Nanobody designs against ArfA

The target is the peptidoglycan-binding protein ArfA from the Burkholderia cepacia complex.

Target sequence: MLSERADHTYSQVSVTGFTDSVGSDDYNLALSKRRAESVAAYLKAHGLKTDSLTVTGRGKADPVASNATPEGRATNRRVEISLTR

Starting nanobody, numbered sequentially along the chain: QVQLVESGGGLVQAGDSLRLSCAASGRTFSNYAMGWFRQALGKEREFVAVISWDGWLRYYTDSVKGRFTISRDNAKNTVYLQMNSLKPEDTAVYYCARARGRRFEEANSPSAMKYWGQGTQVTVSS

Folding the sequences together gives this model.
């Protein structure tokens, strides 16, 4: 089990949460931060090791799909993780 | 059993964009994490981006964050890599891969992948 943990060791990890465009800016910032925190906790429980972990909520910023459709909004509701060795 | 076919590679200039596609045949595409890996000449295959089965989690290697976007369309059994602001150091053969399961953190290395595509060459000239 633990012999594979070298694949999960990084010098820097950033975890950034996002929402769709529905709701207030303040609500979405808080929601996106909580999502990112939950993912970061999950990763640490499953062997992630890093010297620097950054956890951020960006609310409805940086959409990757159209907020005009339900499918696009579902795509925007996401957590992005950047991994640096 | 599962076949992955990449397309969209080519020769471009620095600053250009390319979109890679990976069509999956076989069973149960929508239950698995999918990834893009790349291998430059003389180097080991490296992780580029991975997307969870439902698109919720998206992992990127640091050097492509903000420039590359992984996405998937489960209705079309296809995963995409949108590559913007290409640099000469992005030159490599790009491989699509299907993970053994749904989990994102276990899918960010070549050893976590069960099926591989044939690769598509991306060459970025300066």
């Amino acid at each position: 089990m633990l012999s594979e943990r070298a694949d999960h060791t990084y010098s820097q990890v950033s975890v950034t949460g996002f929402t769709d465009s529905v709701g207030s800016d303040d609500y979405n910032l808080a929601l996106s931060k909580r999502r990112a925190e939950s993912v970061a906790a999950y990763l640490k429980a499953h062997g992630l090791k890093t010297d620097s972990l950054t956890v951020t909520g960006r609310g409805k910023a940086d959409p990757v799909a159209s907020n005009a459709t339900p499918e696009g909004r579902a795509t925007n509701r996401r957590v992005e993780i950047s991994l640096t060795r | 059993q599962v076949q992955l076919v990449e397309s969209g590679g080519g020769l471009v200039q620095a600053g250009d964009s390319l979109r890679l596609s990976c069509a999956a045949s076989g069973r149960t595409f929508s239950n698995y994490a999918m990834g893009w890996f790349r291998q430059a000449l003389g180097k080991e295959r490296e992780f580029v981006a991975v997307i969870s089965w439902d698109g919720w989690l998206r992992y990127y290697t640091d050097s492509v964050k903000g420039r590359f976007t992984i996405s998937r369309d489960n209705a079309k059994n296809t995963v995409y890599l949108q590559m913007n602001s290409l640099k000469p150091e992005d030159t490599a053969v790009y491989y699509c891969a299907r993970a053994r399961g749904r989990r994102f953190e276990e899918a960010n290395s070549p050893s976590a992948m069960k099926y591989w595509g044939q690769g598509t060459q991306v060459t970025v000239s300066s």

All structures and binding outcomes here are computed predictions, not laboratory measurements.

1. Would p.Glu105Gly improve the starting nanobody, our first reference? Probably not; predicted binding is far worse. In the reference, Glu105 of the CDR3 loop hydrogen-bonds to target Tyr42 and rests against it. With glycine, the model cannot place the binder reliably. Removing the side chain while making the loop more flexible may leave CDR3 poorly anchored to this target helix.

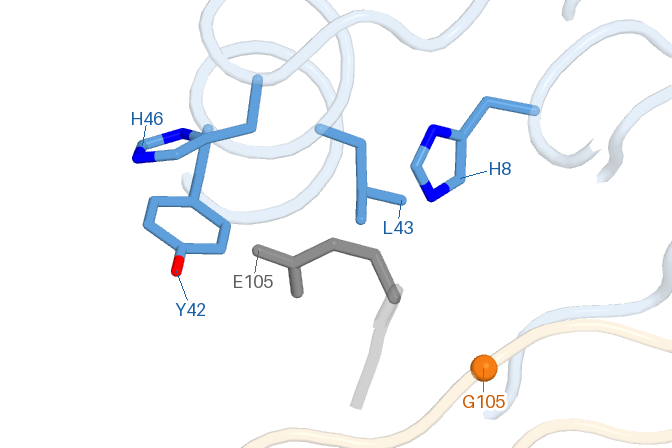
The p.Glu105Gly site with target His8, Tyr42, Leu43 and His46, showing the old side chain in gray, the new residue in orange and the target in blue. The close-ups each come from a single predicted structure, whose polar contacts are dashed; the text goes by what most predictions agree on, which may be fewer bonds.

2. What verdict would you give p.Arg58Phe + p.Glu105Met + p.Asn108His? Strongly unfavourable; predicted binding falls steeply. The reference's Arg58, in CDR2, hydrogen-bonds to the backbone of target Thr75, lies against target Arg78 and pairs its own backbone with target Val79 and Ile81. In CDR3, Glu105 and Asn108 hydrogen-bond to target Tyr42 and Tyr10, respectively. No dependable pose emerges, and with three polar contacts disturbed at once, no single replacement can be blamed.

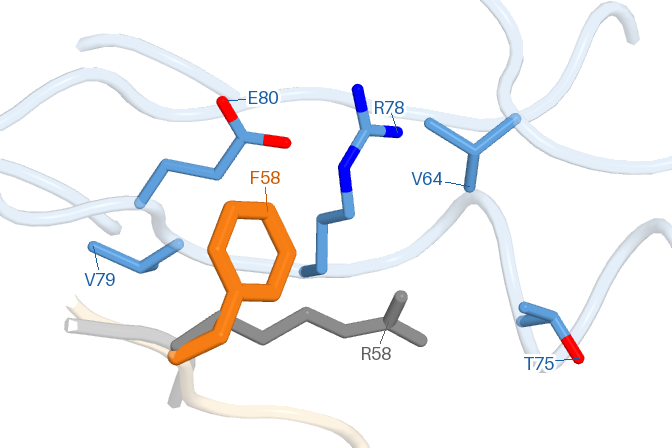
The p.Arg58Phe site with target Thr75, Arg78, Val79 and Glu80.

3. Does the p.Arg103Tyr variant bind the target more tightly than the reference? No, its modelled binding is much weaker. Arg103 in CDR3 only grazes target Tyr42, whereas tyrosine settles against both Val39 and Tyr42 on that helix. The binder also adopts a different pose, so the added local contact may come at the expense of the overall fit.

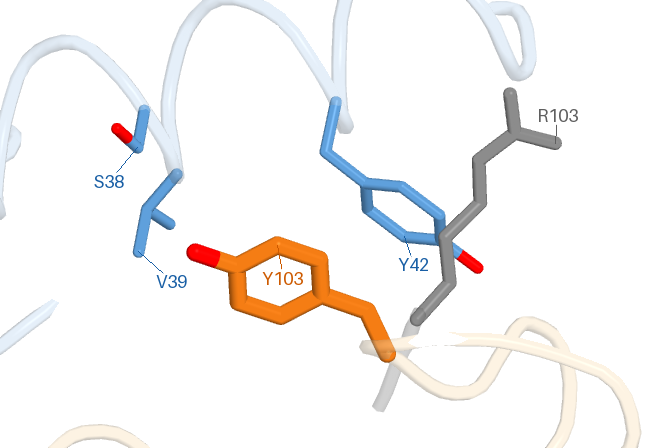
The p.Arg103Tyr site with target Ser38, Val39 and Tyr42.

4. Can you tell whether p.Trp56Phe makes binding tighter or looser? Tighter, the model predicts, and this design becomes the reference. Like tryptophan, phenylalanine at this CDR2 position sits against target Arg35, Arg77, Arg78 and Val79 and keeps a backbone hydrogen bond with Val79. Elsewhere, binder Tyr59 loses touch with target Leu83. These contacts do not explain the gain, though a smaller ring may fit more easily among the long arginine side chains.

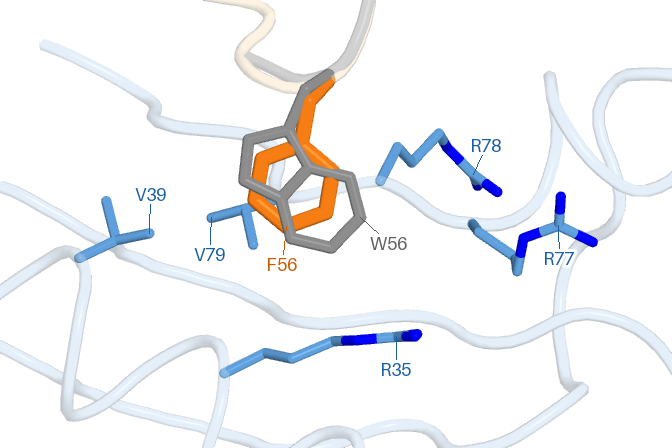
The p.Trp56Phe site with target Arg35, Arg77, Arg78 and Val79.

5. Would p.Gly55Pro + p.Leu57Met + p.Phe104Tyr make the binder better? Probably not; the prediction looks unchanged, and the reference stays. In CDR2, proline loses glycine's faint contact with target Arg78, while methionine keeps leucine's contacts with target Val39 and Ile81 but trades Val79 for Tyr42. In CDR3, Phe104 lies against target Leu83, whereas tyrosine finds no consistent partner. Binder Asp62 also loses its hydrogen bond to target Thr84. These changes may each be minor, or they may offset one another.

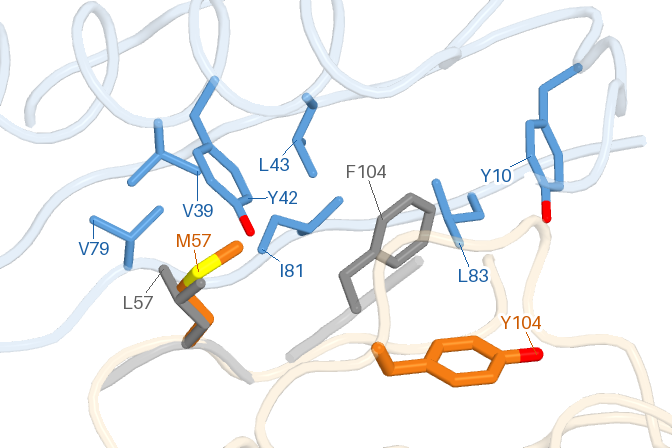
The p.Leu57Met and p.Phe104Tyr sites with target Val39, Tyr42, Val79, Ile81 and Leu83.

6. How would you judge p.Tyr59Leu + p.Arg103Met + p.Phe104Tyr? Unfavourable; computed binding goes down. Leucine at CDR2 position 59 still touches target Ile81, and methionine at 103 brushes target Tyr42 just as arginine does. Position 104 switches from target Leu83 to Leu43. Because p.Phe104Tyr also appears in the neutral design 5, suspicion leans toward losing the Tyr59 ring or the Arg103 charge, but neither is isolated here.

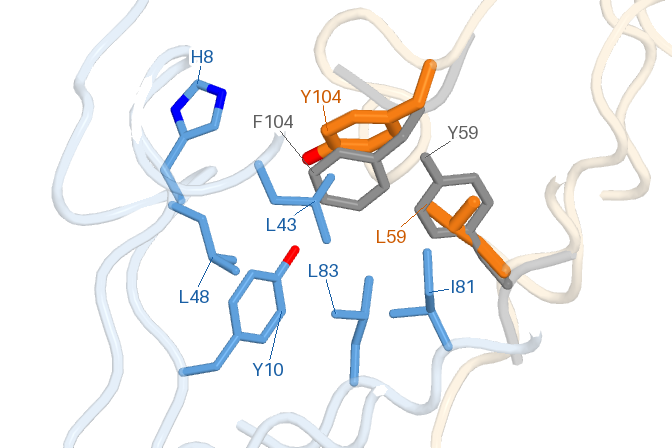
The p.Phe104Tyr and p.Tyr59Leu sites with target Leu43, Ile81 and Leu83.

7. Does p.Glu106Asp give a tighter binder than the reference? No, predicted binding is essentially unchanged. Glu106 in CDR3 has no lasting target contact, and the shorter aspartate merely skims target Met1, Leu2 and His8. Meanwhile, binder Leu57 loses target Val79, and binder Arg58 comes close to the like charge of target Arg78. Either acid seems acceptable at this edge of the interface, and the reference keeps glutamate.

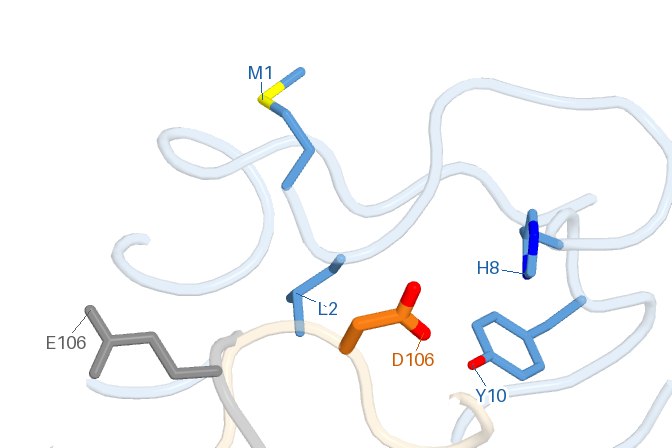
The p.Glu106Asp site with target Met1, Leu2, His8 and Tyr10.

8. Would you expect p.Tyr32Asp to bind more tightly or more loosely? Neither; it is predicted to bind about as well, and the reference is retained. Neither residue at this CDR1 position makes sustained contact with the target, which probably explains why swapping an aromatic ring for a negative charge matters so little.

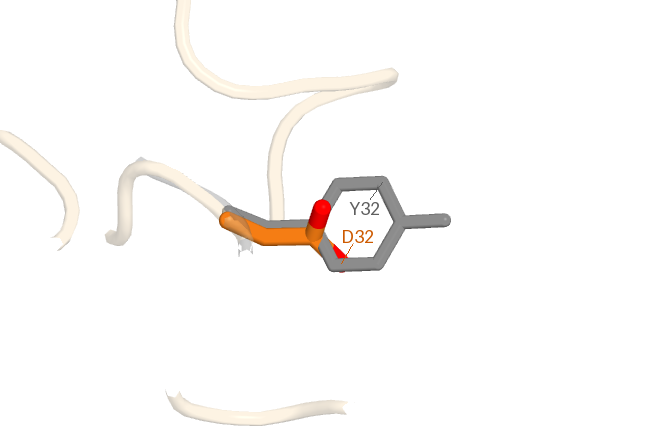
The p.Tyr32Asp site, with no target residue near enough to be drawn.

9. Would p.Thr28Ile + p.Glu106Asp + p.Asn108Pro improve the binder? Probably, yes; predicted binding rises, and all three replacements pass into the new reference. CDR1 position 28 stays clear of the target, Asp106 lightly touches target His8, and binder Leu57 again loses target Val79. Position 108 exchanges a hydrogen bond to target Tyr10 for nonpolar contact with target Leu83. Proline suits a leucine neighbour and may stiffen CDR3. It is a plausible contributor, since p.Glu106Asp alone is neutral, but the gain belongs to the combination.

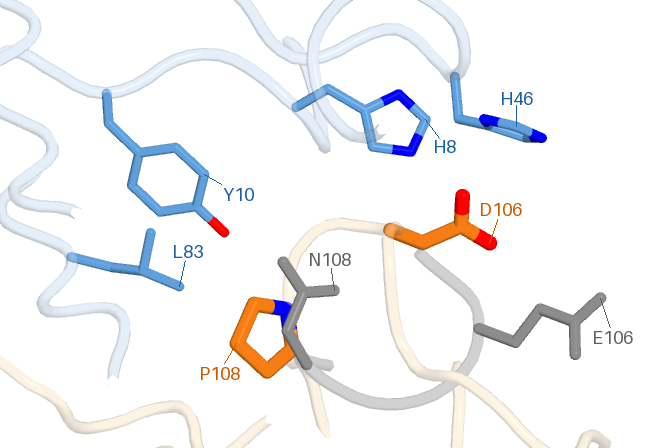
The p.Glu106Asp and p.Asn108Pro sites with target His8, Tyr10 and Leu83.

10. What is your verdict on p.Arg58Trp? Very unfavourable; expected binding drops sharply, and the model settles on no convincing pose. Arginine reaches the backbone of target Thr75 and lies along target Arg78, while its main chain pairs with target Val79 and Ile81. A broad, rigid indole probably cannot reproduce that slender reach and polar tip, and it may disturb the backbone pairing too.

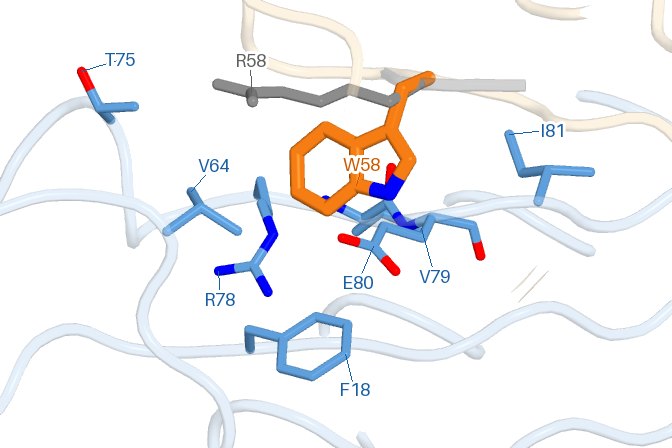
The p.Arg58Trp site with target Thr75, Arg78, Val79 and Ile81.

11. Does the p.Ala107Arg variant hold the target more tightly than the reference? No, binding is predicted to be far weaker. Ala107 in CDR3 nestles against target Asp7 and His8. The nearby aspartate might seem to invite a positive charge, yet arginine yields no reliable complex. The likeliest reading is that a position suited to a methyl group lacks room for such a long side chain.

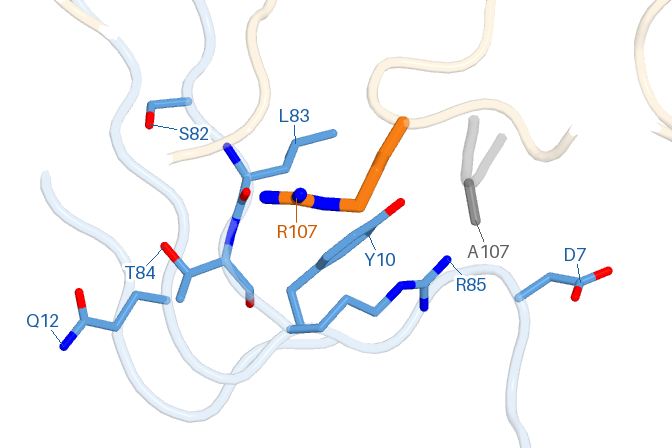
The p.Ala107Arg site with target Asp7, Tyr10, Leu83 and Arg85.

12. Is binding tighter or looser with p.Tyr59Glu? Much looser, according to the prediction. In the current reference, Tyr59 covers target Leu43 and Ile81, a hydrophobic patch between helix and strand. With glutamate, the binder's placement becomes uncertain. Burying a charge against these nonpolar residues is probably costly, and the setback with leucine in design 6 is compatible with the ring itself mattering, though other replacements accompany it there.

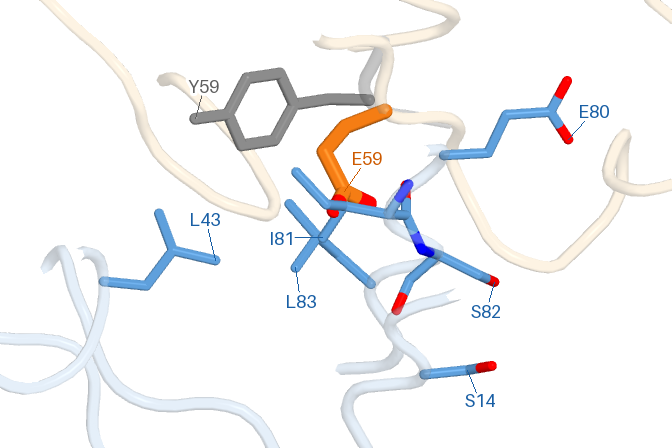
The p.Tyr59Glu site with target Leu43, Glu80, Ile81 and Leu83.

13. Would p.Ile28Thr make the binder better? Probably not; modelled binding looks the same, so the reference keeps isoleucine. Neither side chain engages the target from this CDR1 position. This reversal undoes one part of design 9, suggesting that the gain there comes from the CDR3 replacements.

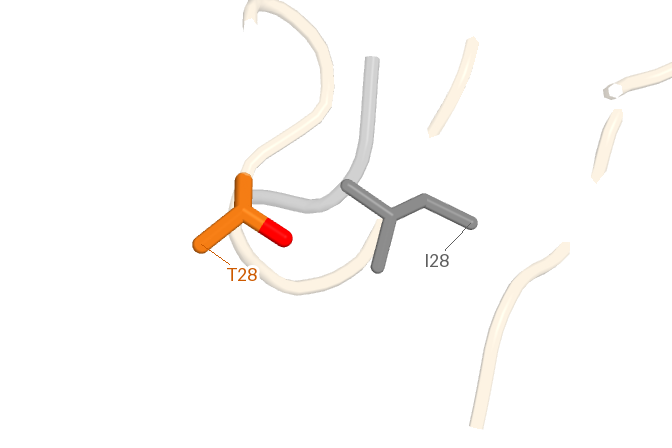
The p.Ile28Thr site, with no target residue within drawing range.

14. How would you rate p.Glu105Asp + p.Asp106Asn + p.Pro108Gly? Neutral; predicted binding is flat, and the reference stands. Glu105 hydrogen-bonds to target Tyr42 and lies against target Tyr42 and His46, whereas Asp105 makes a backbone hydrogen bond with target His8. Asn106 replaces a slight touch on target His8 with a backbone hydrogen bond to target Tyr10. Gly108 gives up proline's contact with target Leu83, but both it and binder Ala107 gain backbone hydrogen bonds to target Tyr10 and Arg85. This new network may compensate for the lost contacts, so neither Glu105 nor Pro108 is indispensable when its neighbours change too.

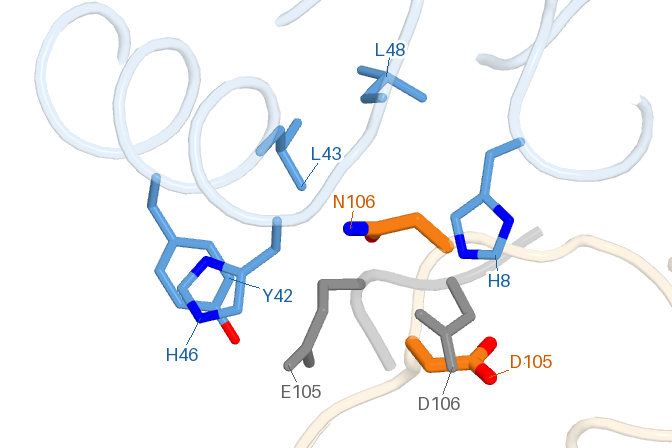
The p.Asp106Asn and p.Glu105Asp sites with target His8, Tyr42 and His46.

15. Does p.Phe56Tyr bind more tightly than the reference? No, computed binding is about equal, and phenylalanine stays. Tyrosine preserves the contacts with target Arg35, Arg77, Arg78 and Val79, including the backbone hydrogen bond, and its hydroxyl adds no new bond. Together with design 4, this suggests that the site prefers a single six-membered ring to tryptophan's larger double ring.

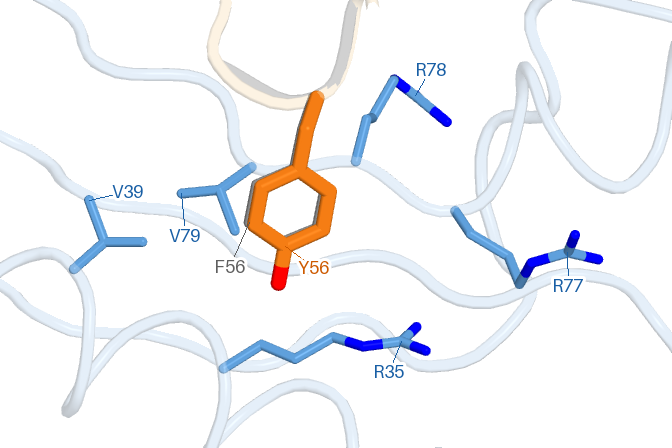
The p.Phe56Tyr site with target Arg35, Arg77, Arg78 and Val79.

16. Would you say p.Arg58Phe tightens or loosens binding? It loosens predicted binding greatly, leaving no trustworthy pose. Phenylalanine has no side-chain donor to replace arginine's hydrogen bond to the backbone of target Thr75. As with tryptophan, a ring appears to be a poor substitute beside target Arg78, in the middle of the backbone pairing. This replacement alone could therefore account for the result of design 2.

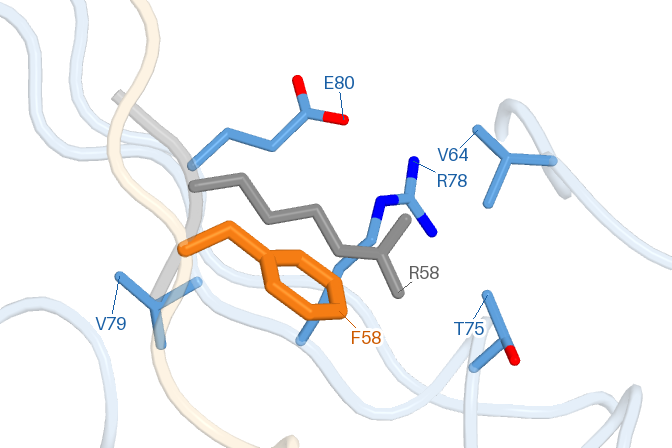
The p.Arg58Phe site with target Val64, Thr75, Arg78 and Glu80.

The best design overall is design 9, carrying p.Thr28Ile + p.Trp56Phe + p.Glu106Asp + p.Asn108Pro. It is predicted to bind far better than the starting nanobody, with a confidently modelled interface.

Final sequence: QVQLVESGGGLVQAGDSLRLSCAASGRIFSNYAMGWFRQALGKEREFVAVISWDGFLRYYTDSVKGRFTISRDNAKNTVYLQMNSLKPEDTAVYYCARARGRRFEDAPSPSAMKYWGQGTQVTVSS

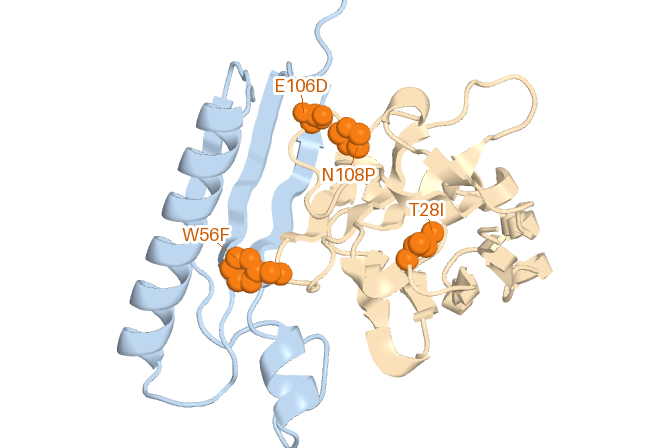
The whole final complex, with the target in pale blue, the binder in pale orange and the side chains that differ from the start as orange spheres.

Against this target, the predictions favor a binder whose CDR2 and adjoining framework lie along the strand containing target Val79 to Leu83, held by backbone hydrogen bonds from binder positions 56, 58, 60 and 62. They favor phenylalanine or tyrosine at 56 among the target's arginines, arginine at 58 to reach the backbone of target Thr75, and tyrosine at 59 over target Leu43 and Ile81. A nonpolar residue at 57 covers target Val39 and Ile81.

In CDR3, they favor keeping Arg103 beside target Tyr42 and a small residue at 107 beside target Asp7 and His8. The loop also appears to need an anchor, supplied either by Glu105 on target Tyr42 with Pro108 on target Leu83, or by backbone bonds to target His8, Tyr10 and Arg85. The CDR1 replacements at 28 and 32 make little predicted difference. The changes to avoid are aromatic rings at 58, a negative charge at 59, tyrosine at 103, glycine alone at 105 and arginine at 107.